# Minibinder design against a CBS domain-containing protein

The target was a CBS domain-containing protein from Actinomycetota.

Target sequence: MQEAYSACSGEKGIAREPLKKDTGKRELLVRDVMHLGVLTCKVDTPLCEVAQMMTDNKVHCVVVVDEVGEACGVISDLGLLQAYGRDIASMKAEDVLKGCTIAVQPTATVQEAVAEMTAKHVHHLVILGEHPLHRPVGILAASDIVREMAKGCR

Starting minibinder: GTGFGGMIPLLTDPDEYAYYFINAYKDENGKKIIFKIEATLDLKEEDKKNAIKIAYEIAKIIEKNKNAKIIEEKEENGYFIIILKEQ

Modelled complex:
Amino acid sequence: MQEAYSACSGEKGIAREPLKKDTGKRELLVRDVMHLGVLTCKVDTPLCEVAQMMTDNKVHCVVVVDEVGEACGVISDLGLLQAYGRDIASMKAEDVLKGCTIAVQPTATVQEAVAEMTAKHVHHLVILGEHPLHRPVGILAASDIVREMAKGCR
Amino acid sequence: GTGFGGMIPLLTDPDEYAYYFINAYKDENGKKIIFKIEATLDLKEEDKKNAIKIAYEIAKIIEKNKNAKIIEEKEENGYFIIILKEQ
């Protein structure tokens, strides 16, 4: 479990234009299915504050960033539950970070995002802005992609 | 502190984005909240003007909802920055 954790860095996604076939069809991009915008906190943000952010804004995760805005990890509501019954007033965001934070750019393909999610066993990818700095600007959940898959079903 | 990162389609190309960030933290004395808005400036002139306009729209919302006032405006590290302080 701890070996999959990436403290203050994410992997940059692959942004490329899909090859166009004679049919005129192109691949879906992450930006076509992602959530626009994401809440963030610092590594030293008190867990009480993180919990308040999640409840006040009705979100299920918050991205943790370092002093320069780079992603250090994601705290999900499930991840926060690991602190239940502990003194969360004295705990900080960095104390509950687990797993590897995987990031992609908005111009990555959905197929590339699926490959990352399945290979790394993660349910969320952080979406990074492309310039001037690669800071978190959104989130892609596996459920967003599943919703797209469902559109092709009968 | 707490924050938000987001993206807005460009006026000149709706498949491209301007990025913005909002952060809140306490001042040095721990009594008042400081709000920092950062809007990307690495854009064509028309898109840059729009990004700055949106930063001021965000600042206006913060002024009303958080009883804050703008105390500084600057350009730094490729961003247009508005700093507000809770009154």
């Amino acid at each position: 479990m701890q070996e999959a954790y990436s403290a203050c860095s994410g992997e940059k996604g692959i942004a490329r234009e899909p090859l166009k076939k004679d049919t005129g069809k192109r691949e879906l991009l992450v930006r076509d299915v992602m959530h626009l915008g994401v809440l963030t906190c610092k590594v030293d943000t008190p867990l009480c504050e993180v919990a308040q952010m999640m409840t006040d804004n009705k979100v299920h995760c918050v991205v943790v960033v370092d002093e320069v805005g780079e992603a250090c990890g994601v705290i999900s509501d499930l991840g926060l539950l690991q602190a239940y019954g502990r003194d969360i007033a004295s705990m900080k965001a960095e104390d509950v970070l687990k797993g590897c934070t995987i990031a992609v750019q908005p111009t990555a393909t959905v197929q590339e995002a699926v490959a990352e999610m399945t290979a790394k066993h993660v349910h969320h990818l952080v979406i990074l802005g492309e310039h001037p700095l690669h800071r978190p600007v959104g989130i892609l959940a596996a459920s967003d992609i599943v919703r797209e898959m469902a559109k092709g079903c009968r | 502190g707490t924050g938000f990162g987001g993206m807005i389609p460009l006026l000149t190309d709706p498949d491209e984005y301007a990025y913005y960030f909002i952060n809140a933290y306490k001042d040095e004395n721990g009594k008042k909240i400081i709000f920092k808005i950062e809007a990307t400036l690495d854009l064509k002139e028309e898109d840059k003007k729009n990004a700055i306009k949106i930063a001021y729209e965000i600042a206006k919302i913060i002024e009303k909802n958080k009883n804050a006032k703008i105390i500084e405006e600057k350009e730094e590290n490729g961003y247009f920055i508005i700093i507000l302080k809770e009154q």

All structures, and all gains, losses and ties in binding, are computational estimates rather than measurements.

Round 1. The modeled complex suggested that E38Y loosened binding relative to the starting design. E38, on the binder's third strand, had formed a salt bridge with target R135. The uncharged tyrosine found no lasting partner, so losing the bridge was the likely cost.

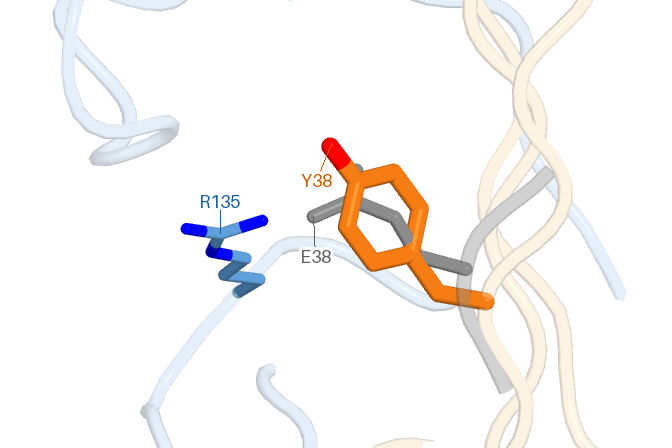
Binder mutation E38Y near target R135, with the old side chain gray, the new one orange and target residues blue. These views use one predicted model apiece and draw its polar contacts as dashes; the discussion ignores those that don't recur across predictions.

Round 2. With D15E, predicted affinity fell far below that of the starting design. Binder loop residue D15 had rested against target R31 and hydrogen-bonded to it through the backbone. The variant could not be placed reliably on the target. Glutamate keeps the charge, so its extra length may have been the problem.

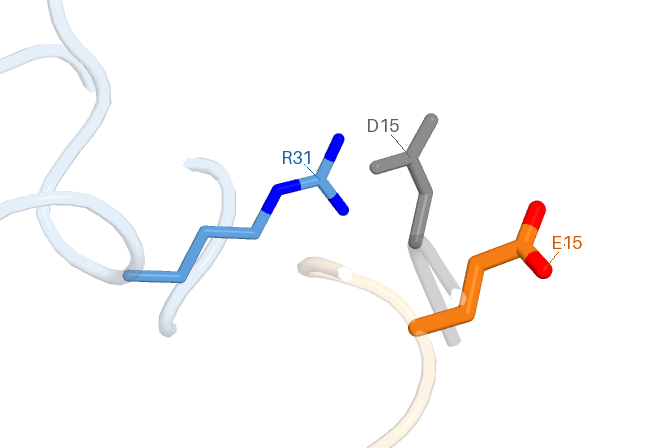
D15E near target R31.

Round 3. The computed outcome for Y17L with Y79V was a large loss. Y17, on the binder's second strand, had lain against target R31, and Y79, on the fifth, against target P132 and L133. With both rings replaced by smaller aliphatic groups, the binding mode became uncertain. Neither mutation could be blamed individually.

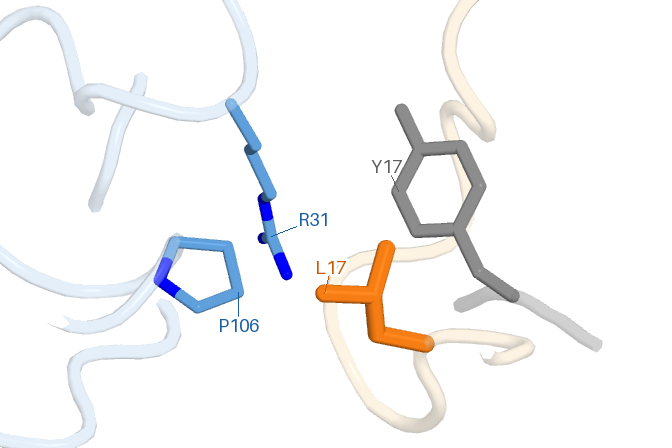
Y17L with target R31 and P106.

Round 4. With E38R in place, the binder was expected to bind far worse. The salt bridge gave way to a positive charge beside target R135. Repulsion would explain why this cost more than the neutral tyrosine had.

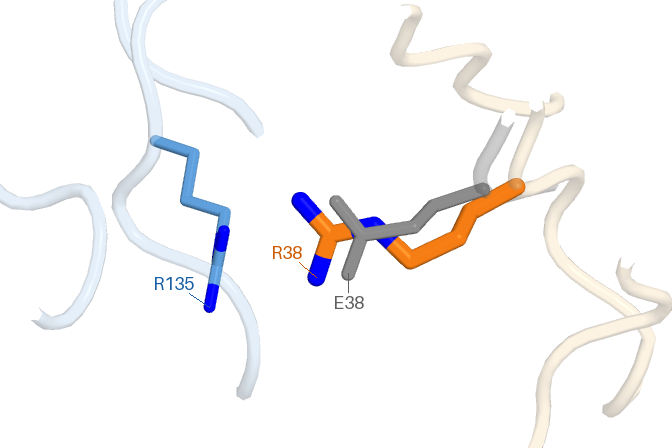
E38R near target R135.

Round 5. Per the model, binding moved sharply downward after F21Y and E38I. On the binder's second strand, Y21 kept the phenylalanine's contacts with target R135 and V137 and added L133, while I38 only grazed L133 and R135. The missing salt bridge again fitted the loss, though the added hydroxyl may have contributed.

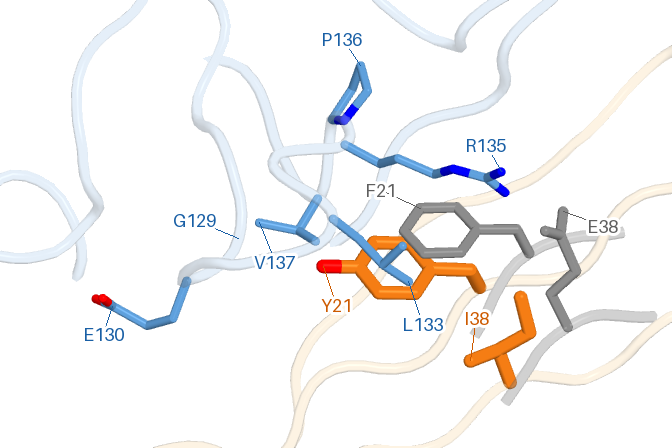
F21Y and E38I with target residues including L133, R135 and V137.

Round 6. For F4N, the prediction was a large loss of affinity. F4, on the binder's first strand, had covered target G37, V38 and L39. A small polar amide is a poor substitute on such a nonpolar patch, which may be why no dependable complex emerged. The starting design remained the best design so far.

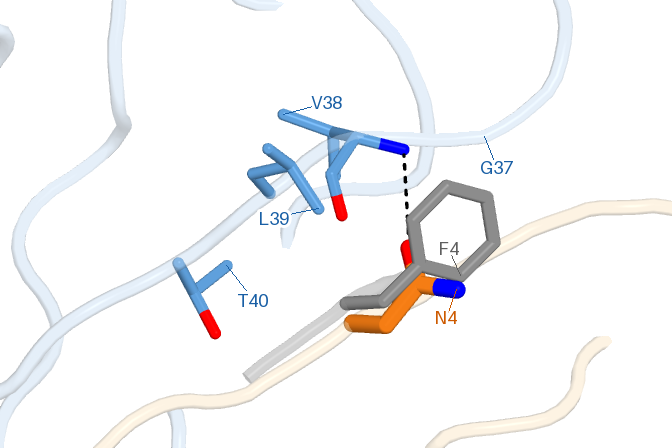
F4N beside target G37, V38, L39 and T40.

Round 7. The modeled complex suggested that T2I with N77G tightened binding. On the binder's first strand, I2 lay against target E49 and M53, as threonine had, and its more hydrophobic side chain plausibly suited the methionine. Binder loop position 77 only brushed target P132 before and after. The credit could not be divided, and both mutations were carried forward.

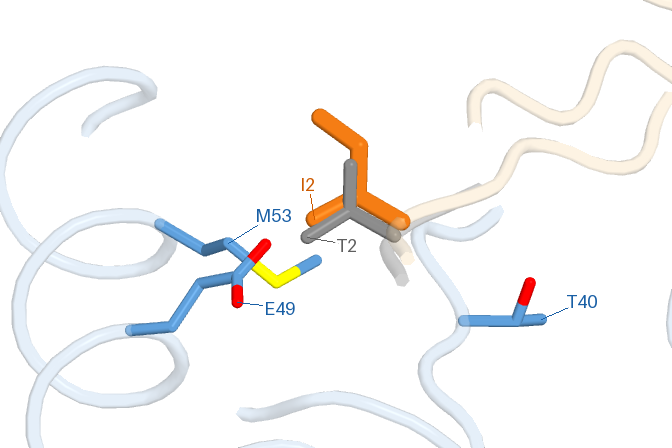
T2I with target T40, E49 and M53.

Round 8. G5S lowered predicted affinity relative to the new best design so far. S5 kept the glycine's backbone hydrogen bond with target V38 and added a bond to the backbone of target P136, but binder M7 lost contact with target L36. There may have been little room for a side chain where the strands paired.

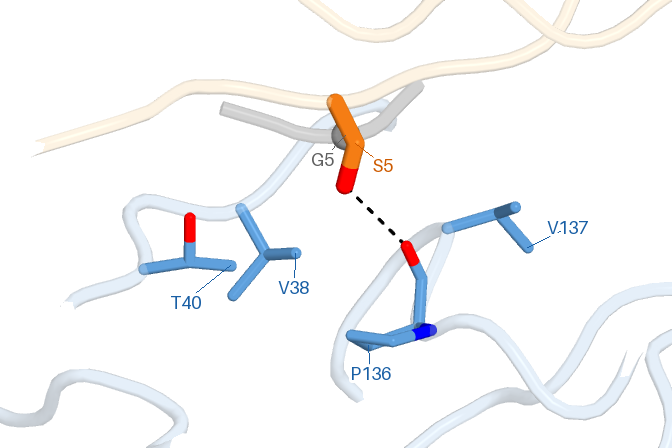
G5S with target V38, T40, P136 and V137.

Round 9. For F4G with E38D, the computed result was a large loss, and the binder's placement became unreliable. Glycine removed the ring that had covered target G37 to L39, while aspartate shortened the acid reaching toward target R135. Either could have been responsible.

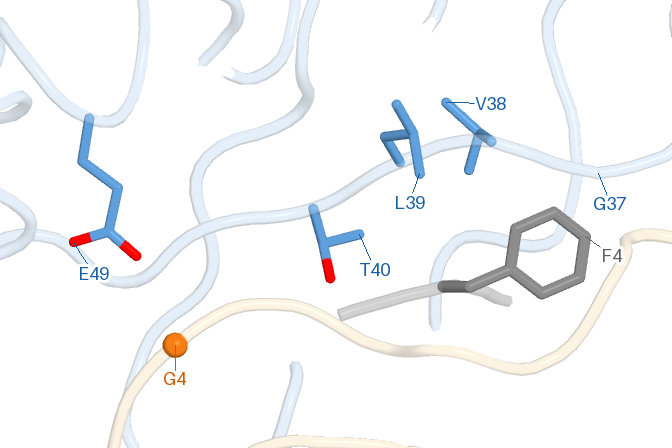
F4G, laid onto the earlier design's pose, with target G37, V38, L39, T40 and E49.

Round 10. With I2L, the binder was expected to bind worse than the best design so far. Leucine still met target M53 but no longer E49. Since the two side chains are similarly hydrophobic, shape probably mattered, and isoleucine's beta branching also suits a strand.

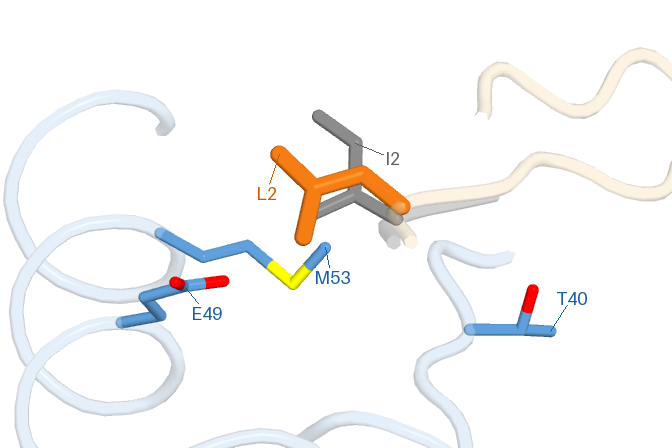
I2L with target T40, E49 and M53.

Round 11. Per the model, D15N with G77R left binding about level, and the pair was not kept. N15 retained the packing and backbone bond with target R31, but exchanged the salt bridge D15 had by then formed for a hydrogen bond. Binder R77 bonded to the backbone of target V68. An aspartate-sized amide thus seemed tolerable, unless R77 was offsetting a loss.

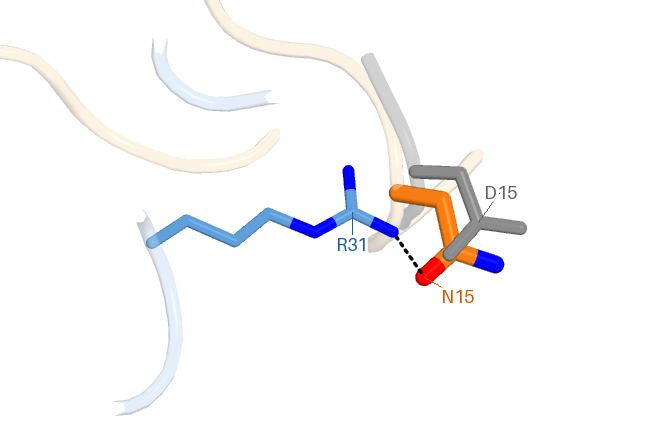
D15N near target R31.

Round 12. The prediction for Y19F with N23Y, both on the binder's second strand, was a large drop in affinity. F19 kept the tyrosine's contacts with target G129 and V137 and added E130. Y23 hydrogen-bonded to target R135, which asparagine had only skimmed. However, binder G1 lost its backbone bond to target T45, and binder I2 left target E49. The bulkier Y23 may have shifted the binder, but its effect was not isolated.

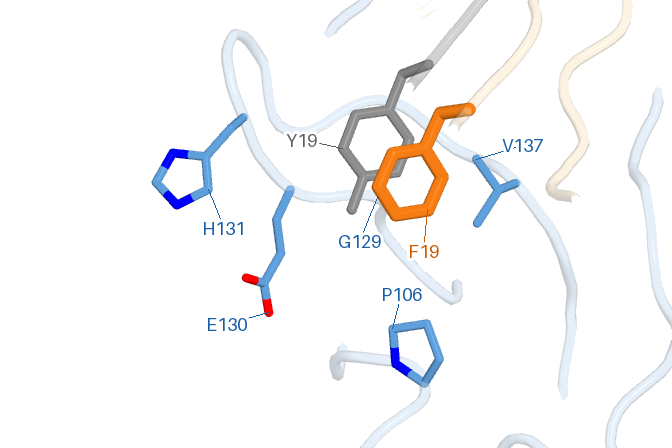
Y19F with target P106, G129, E130, H131 and V137.

Round 13. Modeling suggested that D15P with Y17R loosened binding greatly, leaving no trustworthy arrangement of the complex. Both original residues had contacted target R31. Proline removed the acid and constrained the binder's loop, while arginine brought a like charge toward R31, so either could have done harm.

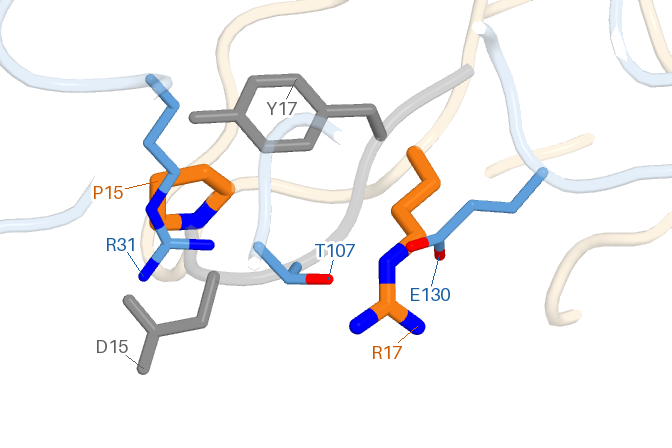
D15P and Y17R, laid onto the earlier design's pose, with target R31, T107 and E130.

Round 14. G1L with Y17Q lowered predicted affinity. At the binder's N-terminus, leucine gave up the glycine's backbone bond to target T45 for only glancing contacts. Q17 replaced the ring's packing on target R31 with a hydrogen bond and touched target T107. Binder I2, M7 and D15 also lost contacts, and the new ones apparently did not compensate.

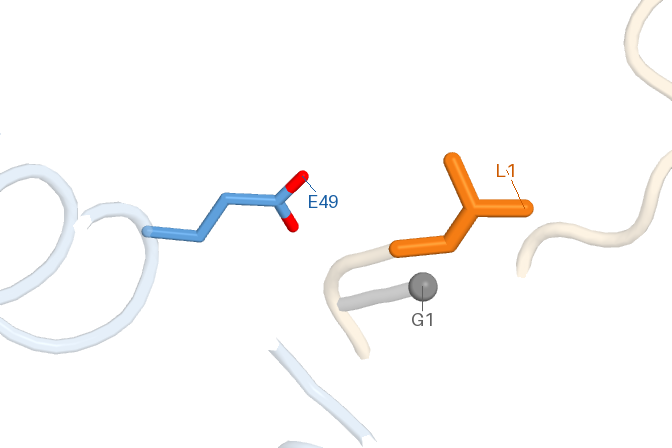
G1L near target E49.

Round 15. The computed outcome for L11K was a wash, and it was not kept. Neither side chain at this binder loop position engaged the target steadily. Binder I2 lost contact with target E49 at no evident cost, suggesting that this contact alone did not explain round 10.

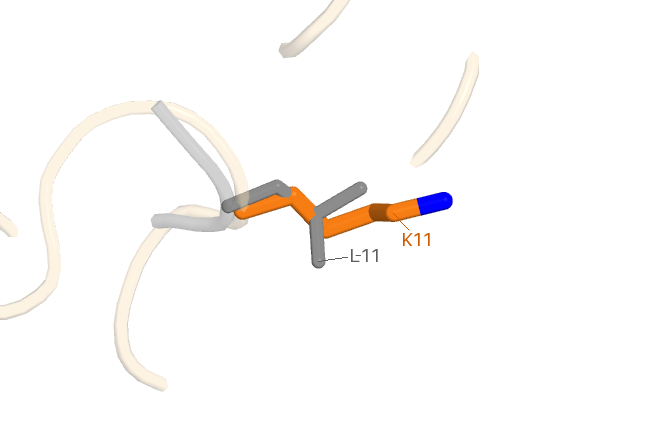
L11K, with no target residue close enough to be drawn.

Round 16. With G6V, the binder was expected to bind better than the best design so far, and the mutation was carried forward. Glycine, on the binder's first strand, had hardly reached target G37 and V137, whereas valine settled against L36 and G37. Binder M7 moved from target L36 to I127. Added nonpolar packing and valine's preference for strands probably outweighed the loss of D15's backbone bond and Y17's packing with target R31.

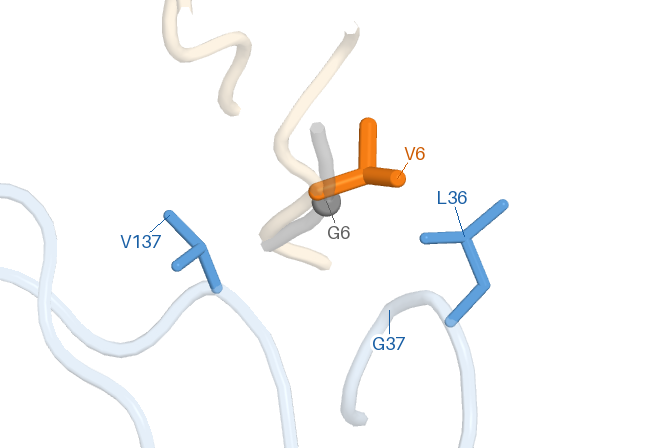
G6V with target L36, G37 and V137.

Round 17. Per the model, binding fell steeply from the new best design so far after F4W and Y79W. W4 still met target V38 and L39 but lost G37, and W79 lay on target L133 instead of P132. Binder Y19 and F21 gained contacts, but M7 left target I127. One or both larger rings may have fitted poorly.

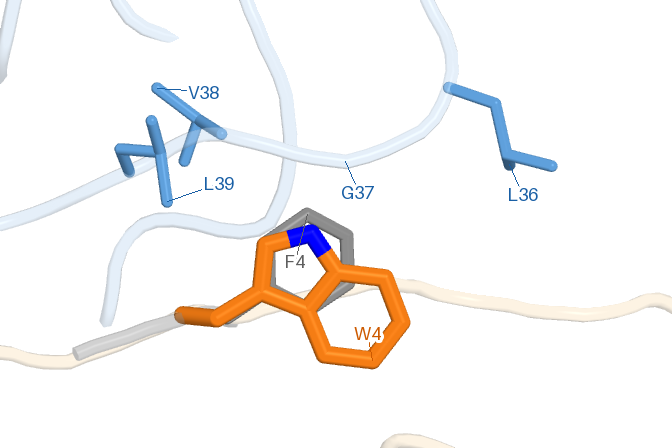
F4W beside target L36, G37, V38 and L39.

Round 18. For G5A, the prediction was a large loss of affinity. The backbone bond to target V38 survived, and binder D15 and Y17 regained contacts with target R31, but binder M7 lost target I127. As with serine, even a small side chain seemed to disturb the neighboring packing. Serine's extra hydrogen bond may have softened its smaller loss.

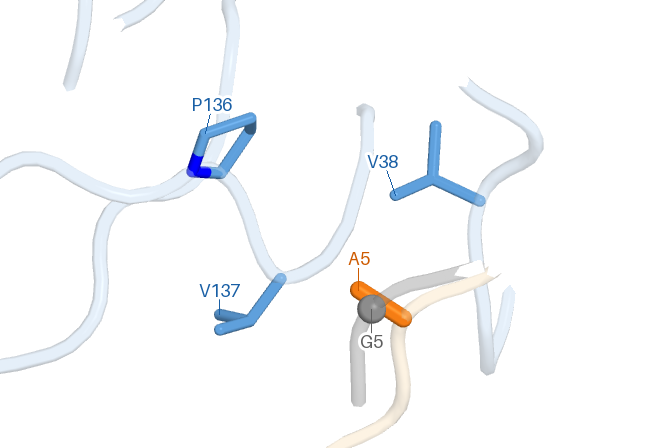
G5A with target V38, P136 and V137.

The best design overall came from round 16 and carried T2I, G6V and N77G. It was predicted to bind far better than the starting design, with a confidently modeled interface.

Final sequence: GIGFGVMIPLLTDPDEYAYYFINAYKDENGKKIIFKIEATLDLKEEDKKNAIKIAYEIAKIIEKNKNAKIIEEKEEGGYFIIILKEQ

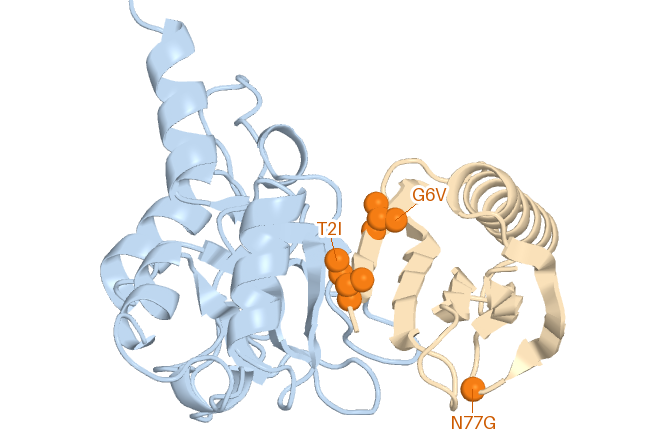
The final complex, with the target pale blue, the binder pale orange and side chains that differ from the start as orange spheres.

The predictions favored a binder whose first strand paired with the target's, through backbone bonds from G3 to target T40 and from G5 to target V38. Position 5 did best as glycine. Nonpolar side chains lined this strand: I2 on target M53, F4 on G37 to L39, V6 on L36 and G37, and M7 on M34, P106, I127 and V137.

Elsewhere, the models favored acids facing the target's arginines, with E38 at R135 and a short side chain, D15, at R31, although asparagine there appeared tolerable. Aromatic residues completed the interface: Y17 hydrogen-bonded to target R31, Y19 lay on G129 and V137, F21 on R135 and V137, and Y79 on P132. These four were changed only alongside other mutations, so their individual preferences remained uncertain.

The predictions argued against a side chain at binder position 5, leucine at 2, a small polar residue at 4, a longer acid at 15, and a neutral or, especially, positive residue at 38.